# Reading an antibody interface on a nucleotidyltransferase domain

The binder covers a mostly helical surface, edged by loops, on a polymerase beta nucleotidyltransferase domain-containing protein from Cytophagales. Acidic side chains share this surface with aromatic and aliphatic ones. The binder is an antibody Fv, made of a heavy-chain and a light-chain variable domain.

Target sequence: MTTQEQNTAIINYLMPYKPTKIGVFGSVARGENTNNSDLDLLINLGTPIDLFQFMEIWDDLEVLLNTKVDLVTENALKSSNQRVQKNINQDIVFIYEK

Starting design: VH: QVQLQESGPGLVKPSETLSLTCTVSGFPVSNAIWHWVRQAPGKGLEWLGVIYKGGITTYNTPFTSRLTISVDTSKNQFSLKLSSVTAADTAVYYCARFEIGALLHWGQGTLVTVSS VL: EIVLTQSPDFQSVTPKEKVTITCRASQSVYHNLHWYQQKPDQSPKLLIKHATTLASGIPSRFSGSGSGTDFTLTINSLEAEDAATYYCQQTESSPRTFGQGTKLEIK

This is the structural model for those sequences.
Amino acid sequence: MTTQEQNTAIINYLMPYKPTKIGVFGSVARGENTNNSDLDLLINLGTPIDLFQFMEIWDDLEVLLNTKVDLVTENALKSSNQRVQKNINQDIVFIYEK
Amino acid sequence: QVQLQESGPGLVKPSETLSLTCTVSGFPVSNAIWHWVRQAPGKGLEWLGVIYKGGITTYNTPFTSRLTISVDTSKNQFSLKLSSVTAADTAVYYCARFEIGALLHWGQGTLVTVSS
Amino acid sequence: EIVLTQSPDFQSVTPKEKVTITCRASQSVYHNLHWYQQKPDQSPKLLIKHATTLASGIPSRFSGSGSGTDFTLTINSLEAEDAATYYCQQTESSPRTFGQGTKLEIK
């Protein structure tokens, strides 16, 4: 699966949740990824979701992409410490912004 | 190819515990989200509960005190136990896998009759 | 708990007609509404996910529409093999609930 195919699959899957932002960060965003690297994703959705829906979305993305995913919401990022926020914001590449 | 097979006793006495197992083939049981659904004869589908990756469970409201869903990774199975059964628990029981937004893979179903 | 009410409970239909089945939720489920088909003595089969997305291998005569509280399953040009019971399900909140079902029979 090419990067473009992967991004298109992610966007199409999330569209029912009315995403406002979808970003890739970490080693994939820096071009430093290997075959065993996790895909680090940040999302902000326009449809409210609870913890159970979040776990389902996380599982679905791993199945869809056949890779491990580290899934972070914008709200979780905002609640993290300043070092984590800086590191993610420094690397992030948005594949979708509304 | 993922395959699901329900198994367990077809007859259970009132007040006893109904115990069913879903055997999963072609996929690690620890790597998915699993549901139980039932259907009383001539009636509609009734969602019973779910077990998520990591073992968190959620049950339909009428079953919260009687239902346990669990996973056995050594046998690649997940199971249902429903205590204190009555004739109202007579149904076809289905196991199902959540995949990409919905319940895509279903077992064939097994009829359990609660009768004295 | 979110109640899903389907309409009609039963419909006798003629081949090649357009058939619509509705599902009304007691509160918004946004797009988290799915449709299943169940033929006699068979397990349910996923038709439509997230209100509008056709599941893999499902004929294009099936379509879904709606969001929020009002949803419709449409069968364009009904075929004899479509005689079955159809269920909606919401996954917006726990407990995950099904509608009561709509049985379609061929005239």

Residues are numbered sequentially along each chain, without a standard antibody scheme. Every structure and binding outcome here is computed, and none is measured. Each mutant is made from, and compared with, the template: the best design so far, beginning with the starting design.

## 1. Heavy-chain K53N

Does heavy-chain K53N weaken or strengthen binding to the target?

Prediction: It weakens binding. In the template, this CDR-H2 lysine lies against target D59 and forms salt bridges with D59 and E62. Asparagine is shorter and neutral, so it probably cannot replace that charge pairing. The mutant has no reliable pose in which to check this, and the lysine stays.

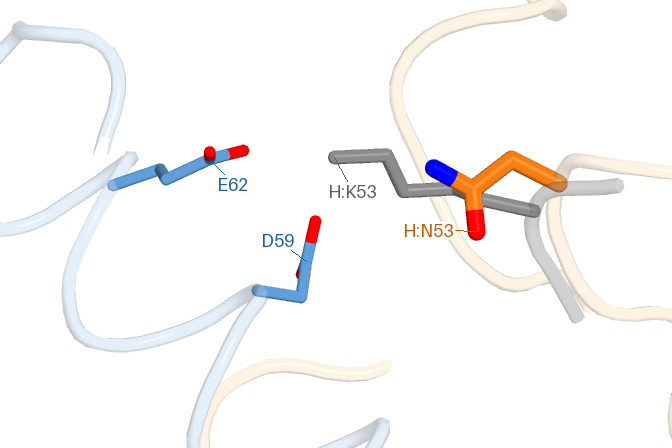
Heavy-chain K53N is overlaid on the template's pose, with the old side chain gray, the new one orange, and target D59 and E62 blue. Only one of the repeated predictions is pictured each time, with dashes for its possible hydrogen bonds; the text goes by what most predictions agree on, which may be fewer bonds.

## 2. Heavy-chain I33Y

Would heavy-chain I33Y be a gain or a loss for binding?

Prediction: A loss. The CDR-H1 isoleucine rests against target E56 and D59, whose side chains offer carbon surface as well as charge. A tyrosine ring may be too bulky for that space, although the mutant's placement is too uncertain to show a clash. The template keeps isoleucine.

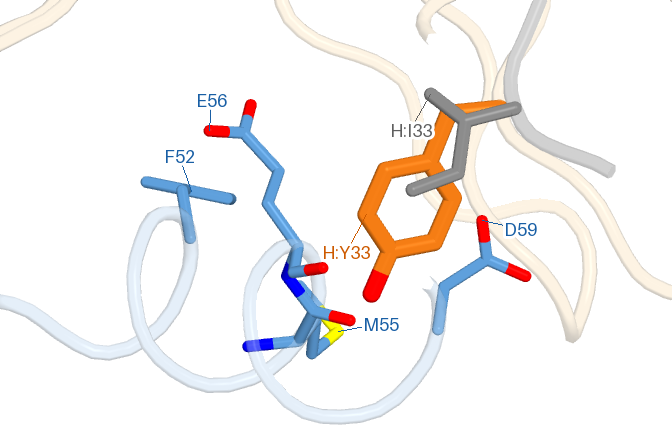
Heavy-chain I33Y is overlaid on the template's pose beside target F52, M55, E56 and D59.

## 3. Heavy-chain I100N

How does heavy-chain I100N change binding?

Prediction: It erodes binding. This CDR-H3 isoleucine nestles among target Y13, D60, V63 and L64, while its backbone hydrogen-bonds to D60. Where the asparagine would sit is unclear, but a polar amide is plausibly a poor match for this largely nonpolar patch. The edit is dropped.

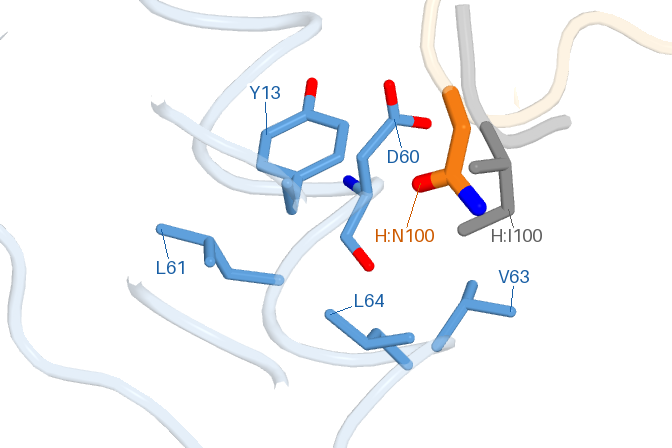
Heavy-chain I100N is overlaid on the template's pose among target Y13, D60, L61, V63 and L64.

## 4. Heavy-chain I100T

Is binding to the target worse or better with heavy-chain I100T?

Prediction: Worse. Threonine branches like isoleucine but is smaller and carries a hydroxyl, leaving less hydrocarbon for target Y13 and its neighbours. Its contacts cannot be assigned with confidence. Taken with the asparagine mutant, it suggests that the position needs a sizeable nonpolar side chain. The template is unchanged.

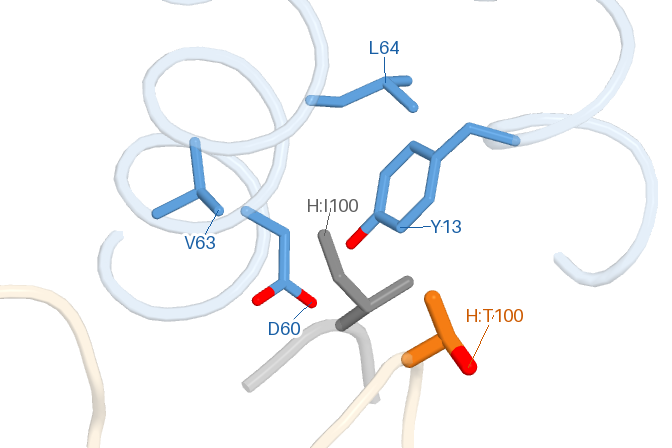
Heavy-chain I100T is shown with target Y13, D60, V63 and L64.

## 5. Light-chain E92W

Is light-chain E92W cause for concern or for optimism about binding?

Prediction: Concern, as binding is expected to worsen. The CDR-L3 glutamate hydrogen-bonds to target Q53, whereas the mutant yields no trustworthy pose. The large, rigid indole may be hard to accommodate here, but the contacts do not establish the cause. Tryptophan is not carried forward.

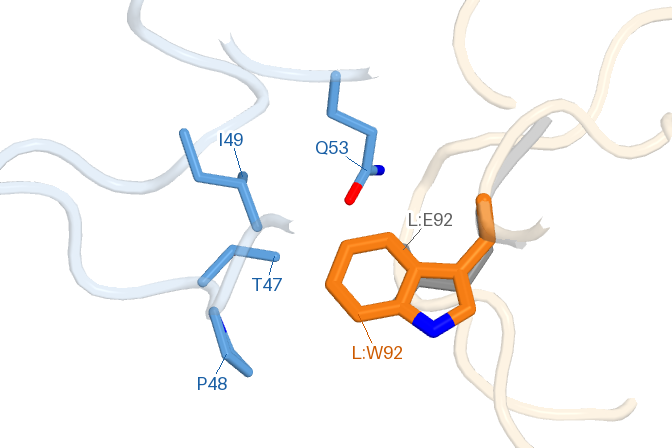
Light-chain E92W is shown with target T47, P48, I49 and Q53.

## 6. Heavy-chain K53T

Does heavy-chain K53T strengthen or weaken binding?

Prediction: It weakens binding. Threonine has no charge with which to reproduce the lysine's salt bridges to target D59 and E62, and its own contacts are unresolved. Both short, neutral replacements fall behind, which points to a need for positive charge, reach or both. Lysine again stays.

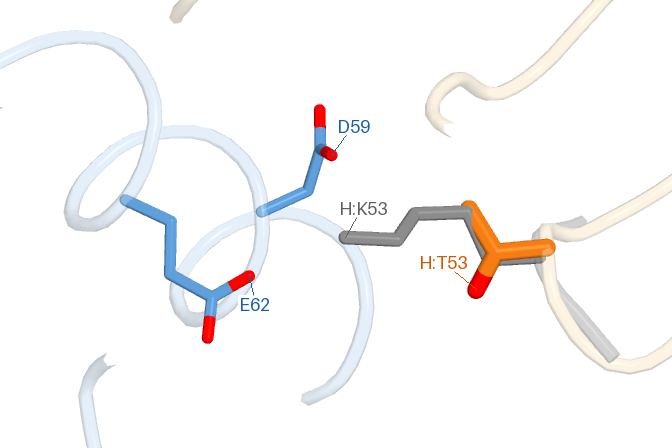
Heavy-chain K53T is overlaid on the template's pose next to target D59 and E62.

## 7. Heavy-chain Y52G

Would heavy-chain Y52G be a gain or a loss for binding?

Prediction: A loss. The CDR-H2 tyrosine spreads across target F52, M55 and E56 and hydrogen-bonds to E56. Glycine has no side chain to do either job and may also loosen the loop. These are likely reasons, since the mutant cannot be placed reliably. The template retains tyrosine.

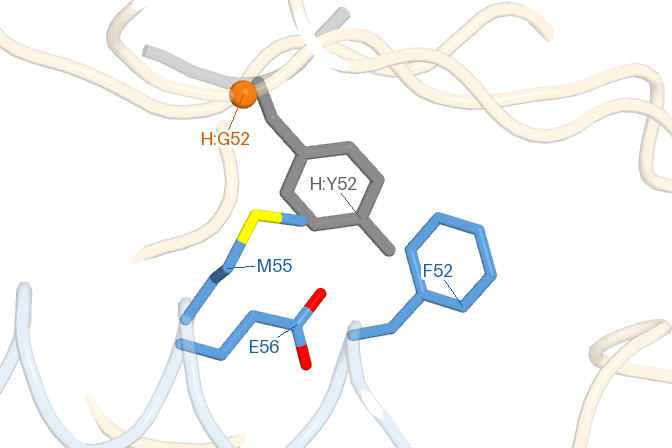
Heavy-chain Y52G is shown with target F52, M55 and E56.

## 8. Heavy-chain T58N

Briefly, what does heavy-chain T58N do to binding?

Prediction: It boosts binding. Threonine at this CDR-H2 position only grazes target F52, whereas asparagine settles against it. Asparagine extends farther from the backbone, and a flat amide can lie against an aromatic ring, so closer packing may account for the gain. This mutant becomes the template.

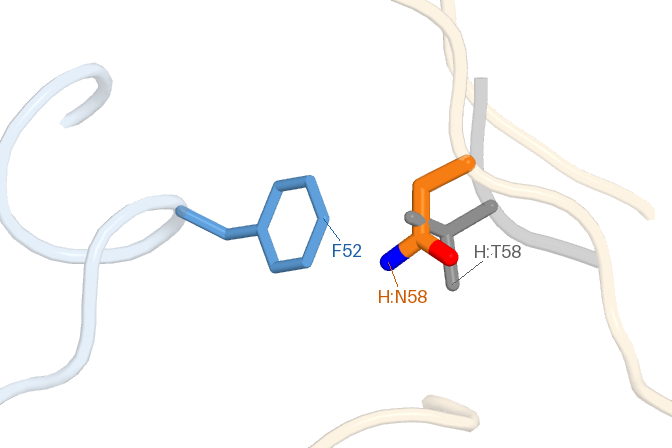
Heavy-chain T58N is shown beside target F52.

## 9. Heavy-chain E99L

Is binding worse or better with heavy-chain E99L?

Prediction: Better. Both the old and the new CDR-H3 side chains contact target V63. Leucine is probably the more suitable partner for that nonpolar valine, and it also removes a negative charge near an acidic stretch of the target.

The predicted gain comes despite losses elsewhere. Heavy-chain I100 no longer rests on target V63 and L64, and light-chain H31 gives up its hydrogen bond to the backbone of target P16. The edit joins heavy-chain T58N in the template.

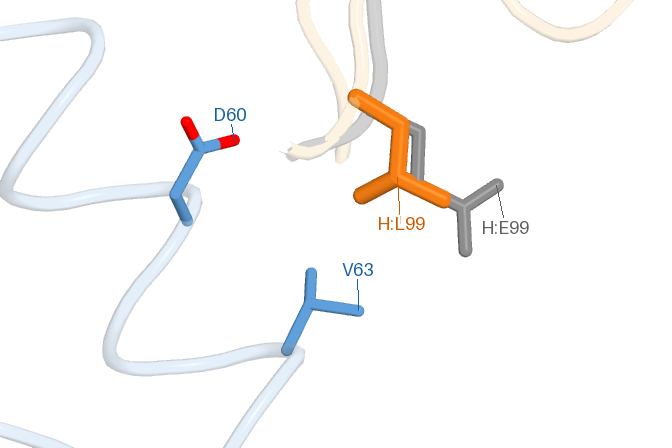
Heavy-chain E99L is shown with target D60 and V63.

## 10. Heavy-chain G101D

Should the effect of heavy-chain G101D on binding worry or reassure a designer?

Prediction: Worry, because binding is modelled as far worse. The CDR-H3 glycine hydrogen-bonds to target D60 through its backbone. Aspartate keeps that bond, adds hydrogen bonds to target Y13 and Y17, and presses against Y13. However, it also brings its negative charge close to that of target D60. Repulsion probably outweighs the added contacts, so a busier interface need not be a better one. Glycine stays.

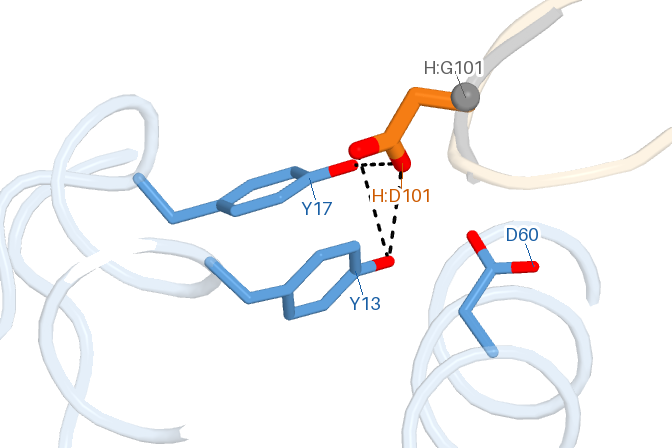
Heavy-chain G101D is shown with target Y13, Y17 and D60.

## 11. Light-chain E92K

Does light-chain E92K weaken or strengthen binding?

Prediction: It strengthens binding. The glutamate's hydrogen bond to target Q53 disappears, and lysine only brushes target P48, D50 and Q53. Meanwhile, light-chain N32 gains a hydrogen bond to target Q53.

The benefit may come from that new bond or from reversing a negative charge near an acidic surface. The glutamate's own bond is evidently dispensable, so its loss alone is unlikely to explain the tryptophan mutant. The template takes on the lysine.

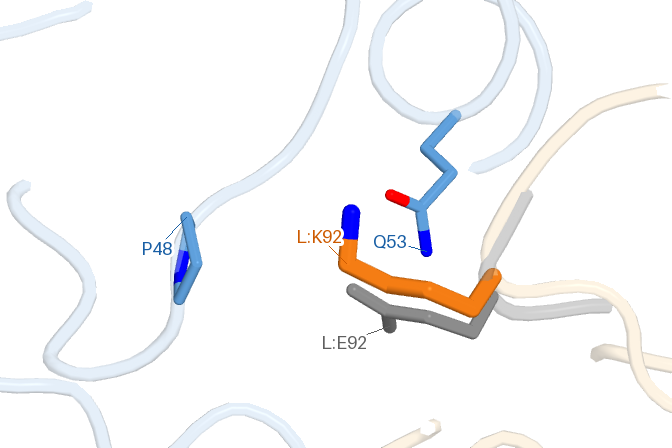
Light-chain E92K is shown with target P48 and Q53.

## 12. Heavy-chain F98N

Would heavy-chain F98N be a gain or a loss for binding?

Prediction: A large loss. The CDR-H3 phenylalanine leans on target E56, while asparagine makes only glancing contact with target E56, D59 and D60. Light-chain H50 also loses its packing against target P16. The ring may therefore both fill space and support the surrounding loops. It remains in the template.

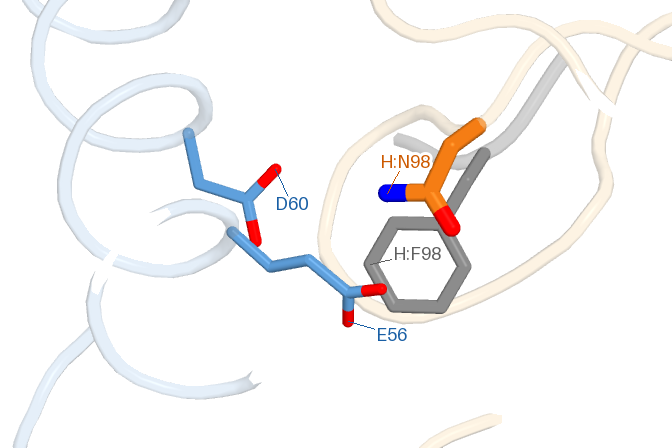
Heavy-chain F98N is shown with target E56 and D60.

## 13. Heavy-chain N31Y

In short, how does heavy-chain N31Y change binding?

Prediction: It leaves binding about as it is. Asparagine at this CDR-H1 position scarcely reaches target D59, and the same is true of tyrosine. The position seems to lie on the rim, where a larger side chain finds little to grip or collide with. The template does not change.

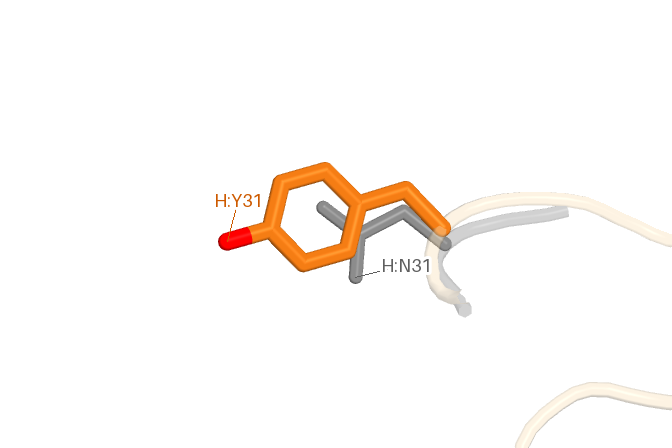
Heavy-chain N31Y is shown with no target residue near enough to be drawn.

## 14. Light-chain H50M

Is binding better or worse with light-chain H50M?

Prediction: Neither; it is about the same. The CDR-L2 histidine sits against target P16. Methionine touches both P16 and Y17 of the target, and light-chain K92 gains packing against target P48. The contacts do not explain why these additions bring no clear benefit. Histidine is kept.

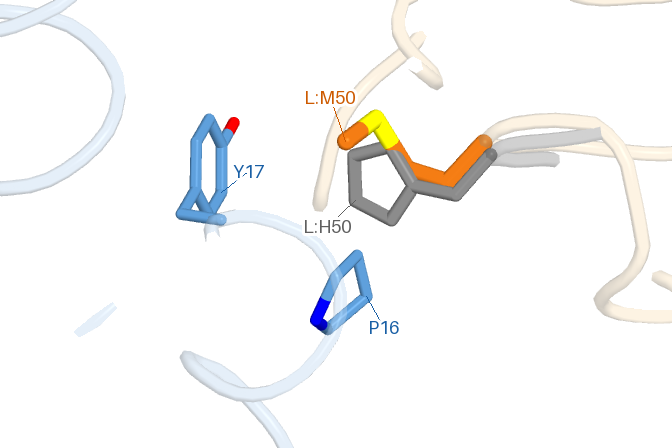
Light-chain H50M is shown with target P16 and Y17.

## 15. Light-chain R96T

Is light-chain R96T grounds for hope or for worry about binding?

Prediction: Worry, since binding is expected to fall sharply. The CDR-L3 arginine forms a salt bridge with target E56, while threonine makes no lasting contact with the target. A short, neutral side chain presumably leaves that glutamate in the interface without its countercharge. The template keeps arginine.

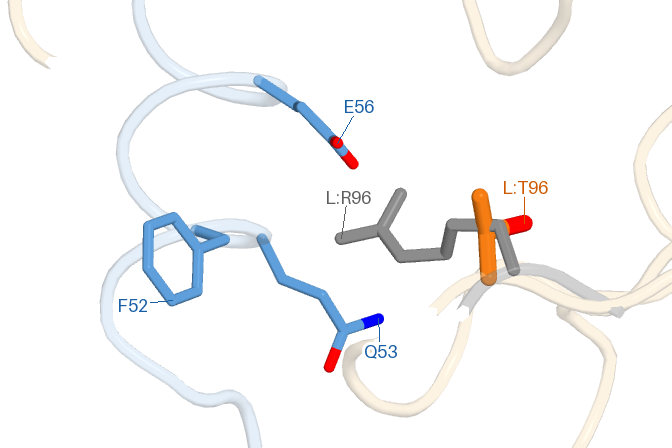
Light-chain R96T is shown with target F52, Q53 and E56.

## 16. Heavy-chain I100L

Does heavy-chain I100L weaken or strengthen binding?

Prediction: It strengthens binding. Like the template's isoleucine, leucine lies against target Y13 and D60 and hydrogen-bonds to D60 through its backbone, so the contacts alone do not explain the gain. It preserves the nonpolar bulk that asparagine and threonine give up in an earlier template, and its different branching may fit more comfortably. The edit is carried forward.

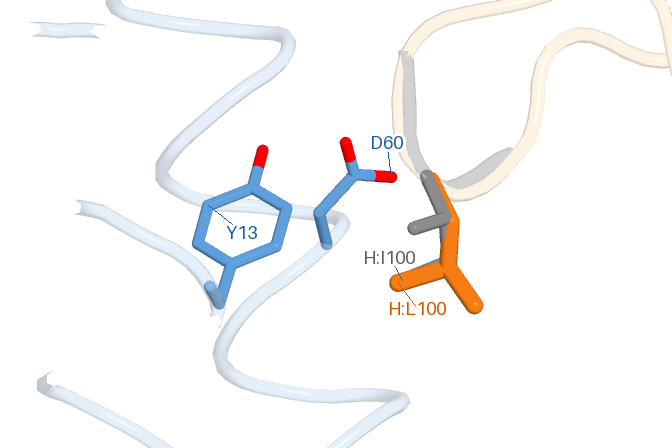
Heavy-chain I100L is shown with target Y13 and D60.

## 17. Light-chain Y30M

Would light-chain Y30M be a gain or a loss for binding?

Prediction: A large loss. The CDR-L1 tyrosine covers target loop residues T47 and P48, whereas methionine meets target K18 and T47. Light-chain K92 gains a hydrogen bond to the backbone of target P48, but light-chain N32 loses its bond to target Q53. Aromatic rings often stack well on proline, and a flexible methionine may be a poor substitute. Tyrosine stays.

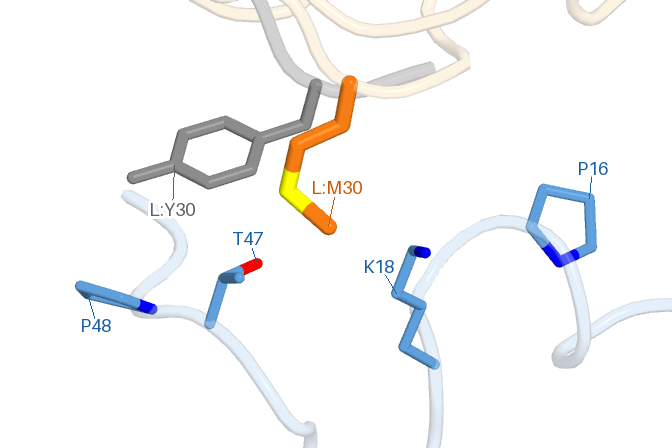
Light-chain Y30M is shown with target P16, K18, T47 and P48.

## The best design and what the target wants

The top-ranked design carries heavy-chain T58N, E99L and I100L together with light-chain E92K. It is predicted to bind far better than the starting design, and its interface is modelled with confidence.

Final design: VH: QVQLQESGPGLVKPSETLSLTCTVSGFPVSNAIWHWVRQAPGKGLEWLGVIYKGGITNYNTPFTSRLTISVDTSKNQFSLKLSSVTAADTAVYYCARFLLGALLHWGQGTLVTVSS VL: EIVLTQSPDFQSVTPKEKVTITCRASQSVYHNLHWYQQKPDQSPKLLIKHATTLASGIPSRFSGSGSGTDFTLTINSLEAEDAATYYCQQTKSSPRTFGQGTKLEIK

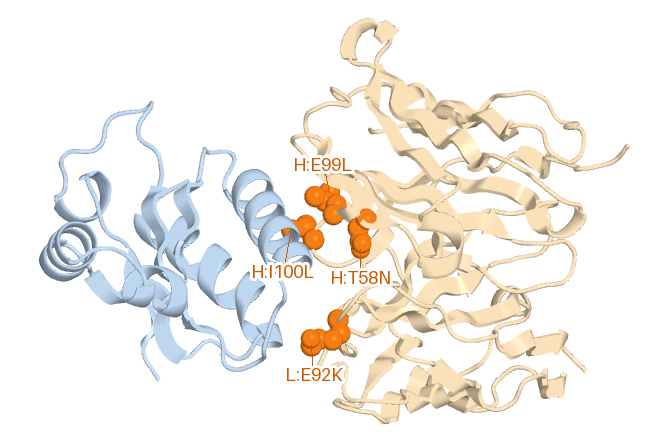
The final complex has the target in pale blue, the binder in pale orange, and the side chains that differ from the start as orange spheres.

The predictions favor long, positive side chains facing the target's acidic helix: heavy-chain K53 for target D59 and E62, and light-chain R96 for target E56. At light-chain position 92, lysine ranks above glutamate despite little direct contact, while light-chain N32 and the backbone of light-chain T91 hydrogen-bond to target Q53.

They also favor aromatic rings at heavy-chain Y52, over target F52, M55 and E56; at heavy-chain F98, against target E56; and at light-chain Y30, on target T47 and P48. Leucine is preferred at heavy-chain positions 99 and 100, facing target V63 and Y13 respectively, and asparagine at heavy-chain position 58, beside target F52.

The predictions disfavor a negative charge next to target D60, where heavy-chain G101 already bonds through its backbone, as well as small polar residues at heavy-chain position 100 and bulky rings at heavy-chain position 33 or light-chain position 92. The edits tried at heavy-chain position 31 and light-chain position 50 make little difference, whereas removing the salt bridges or the aromatic anchors is expected to cost binding.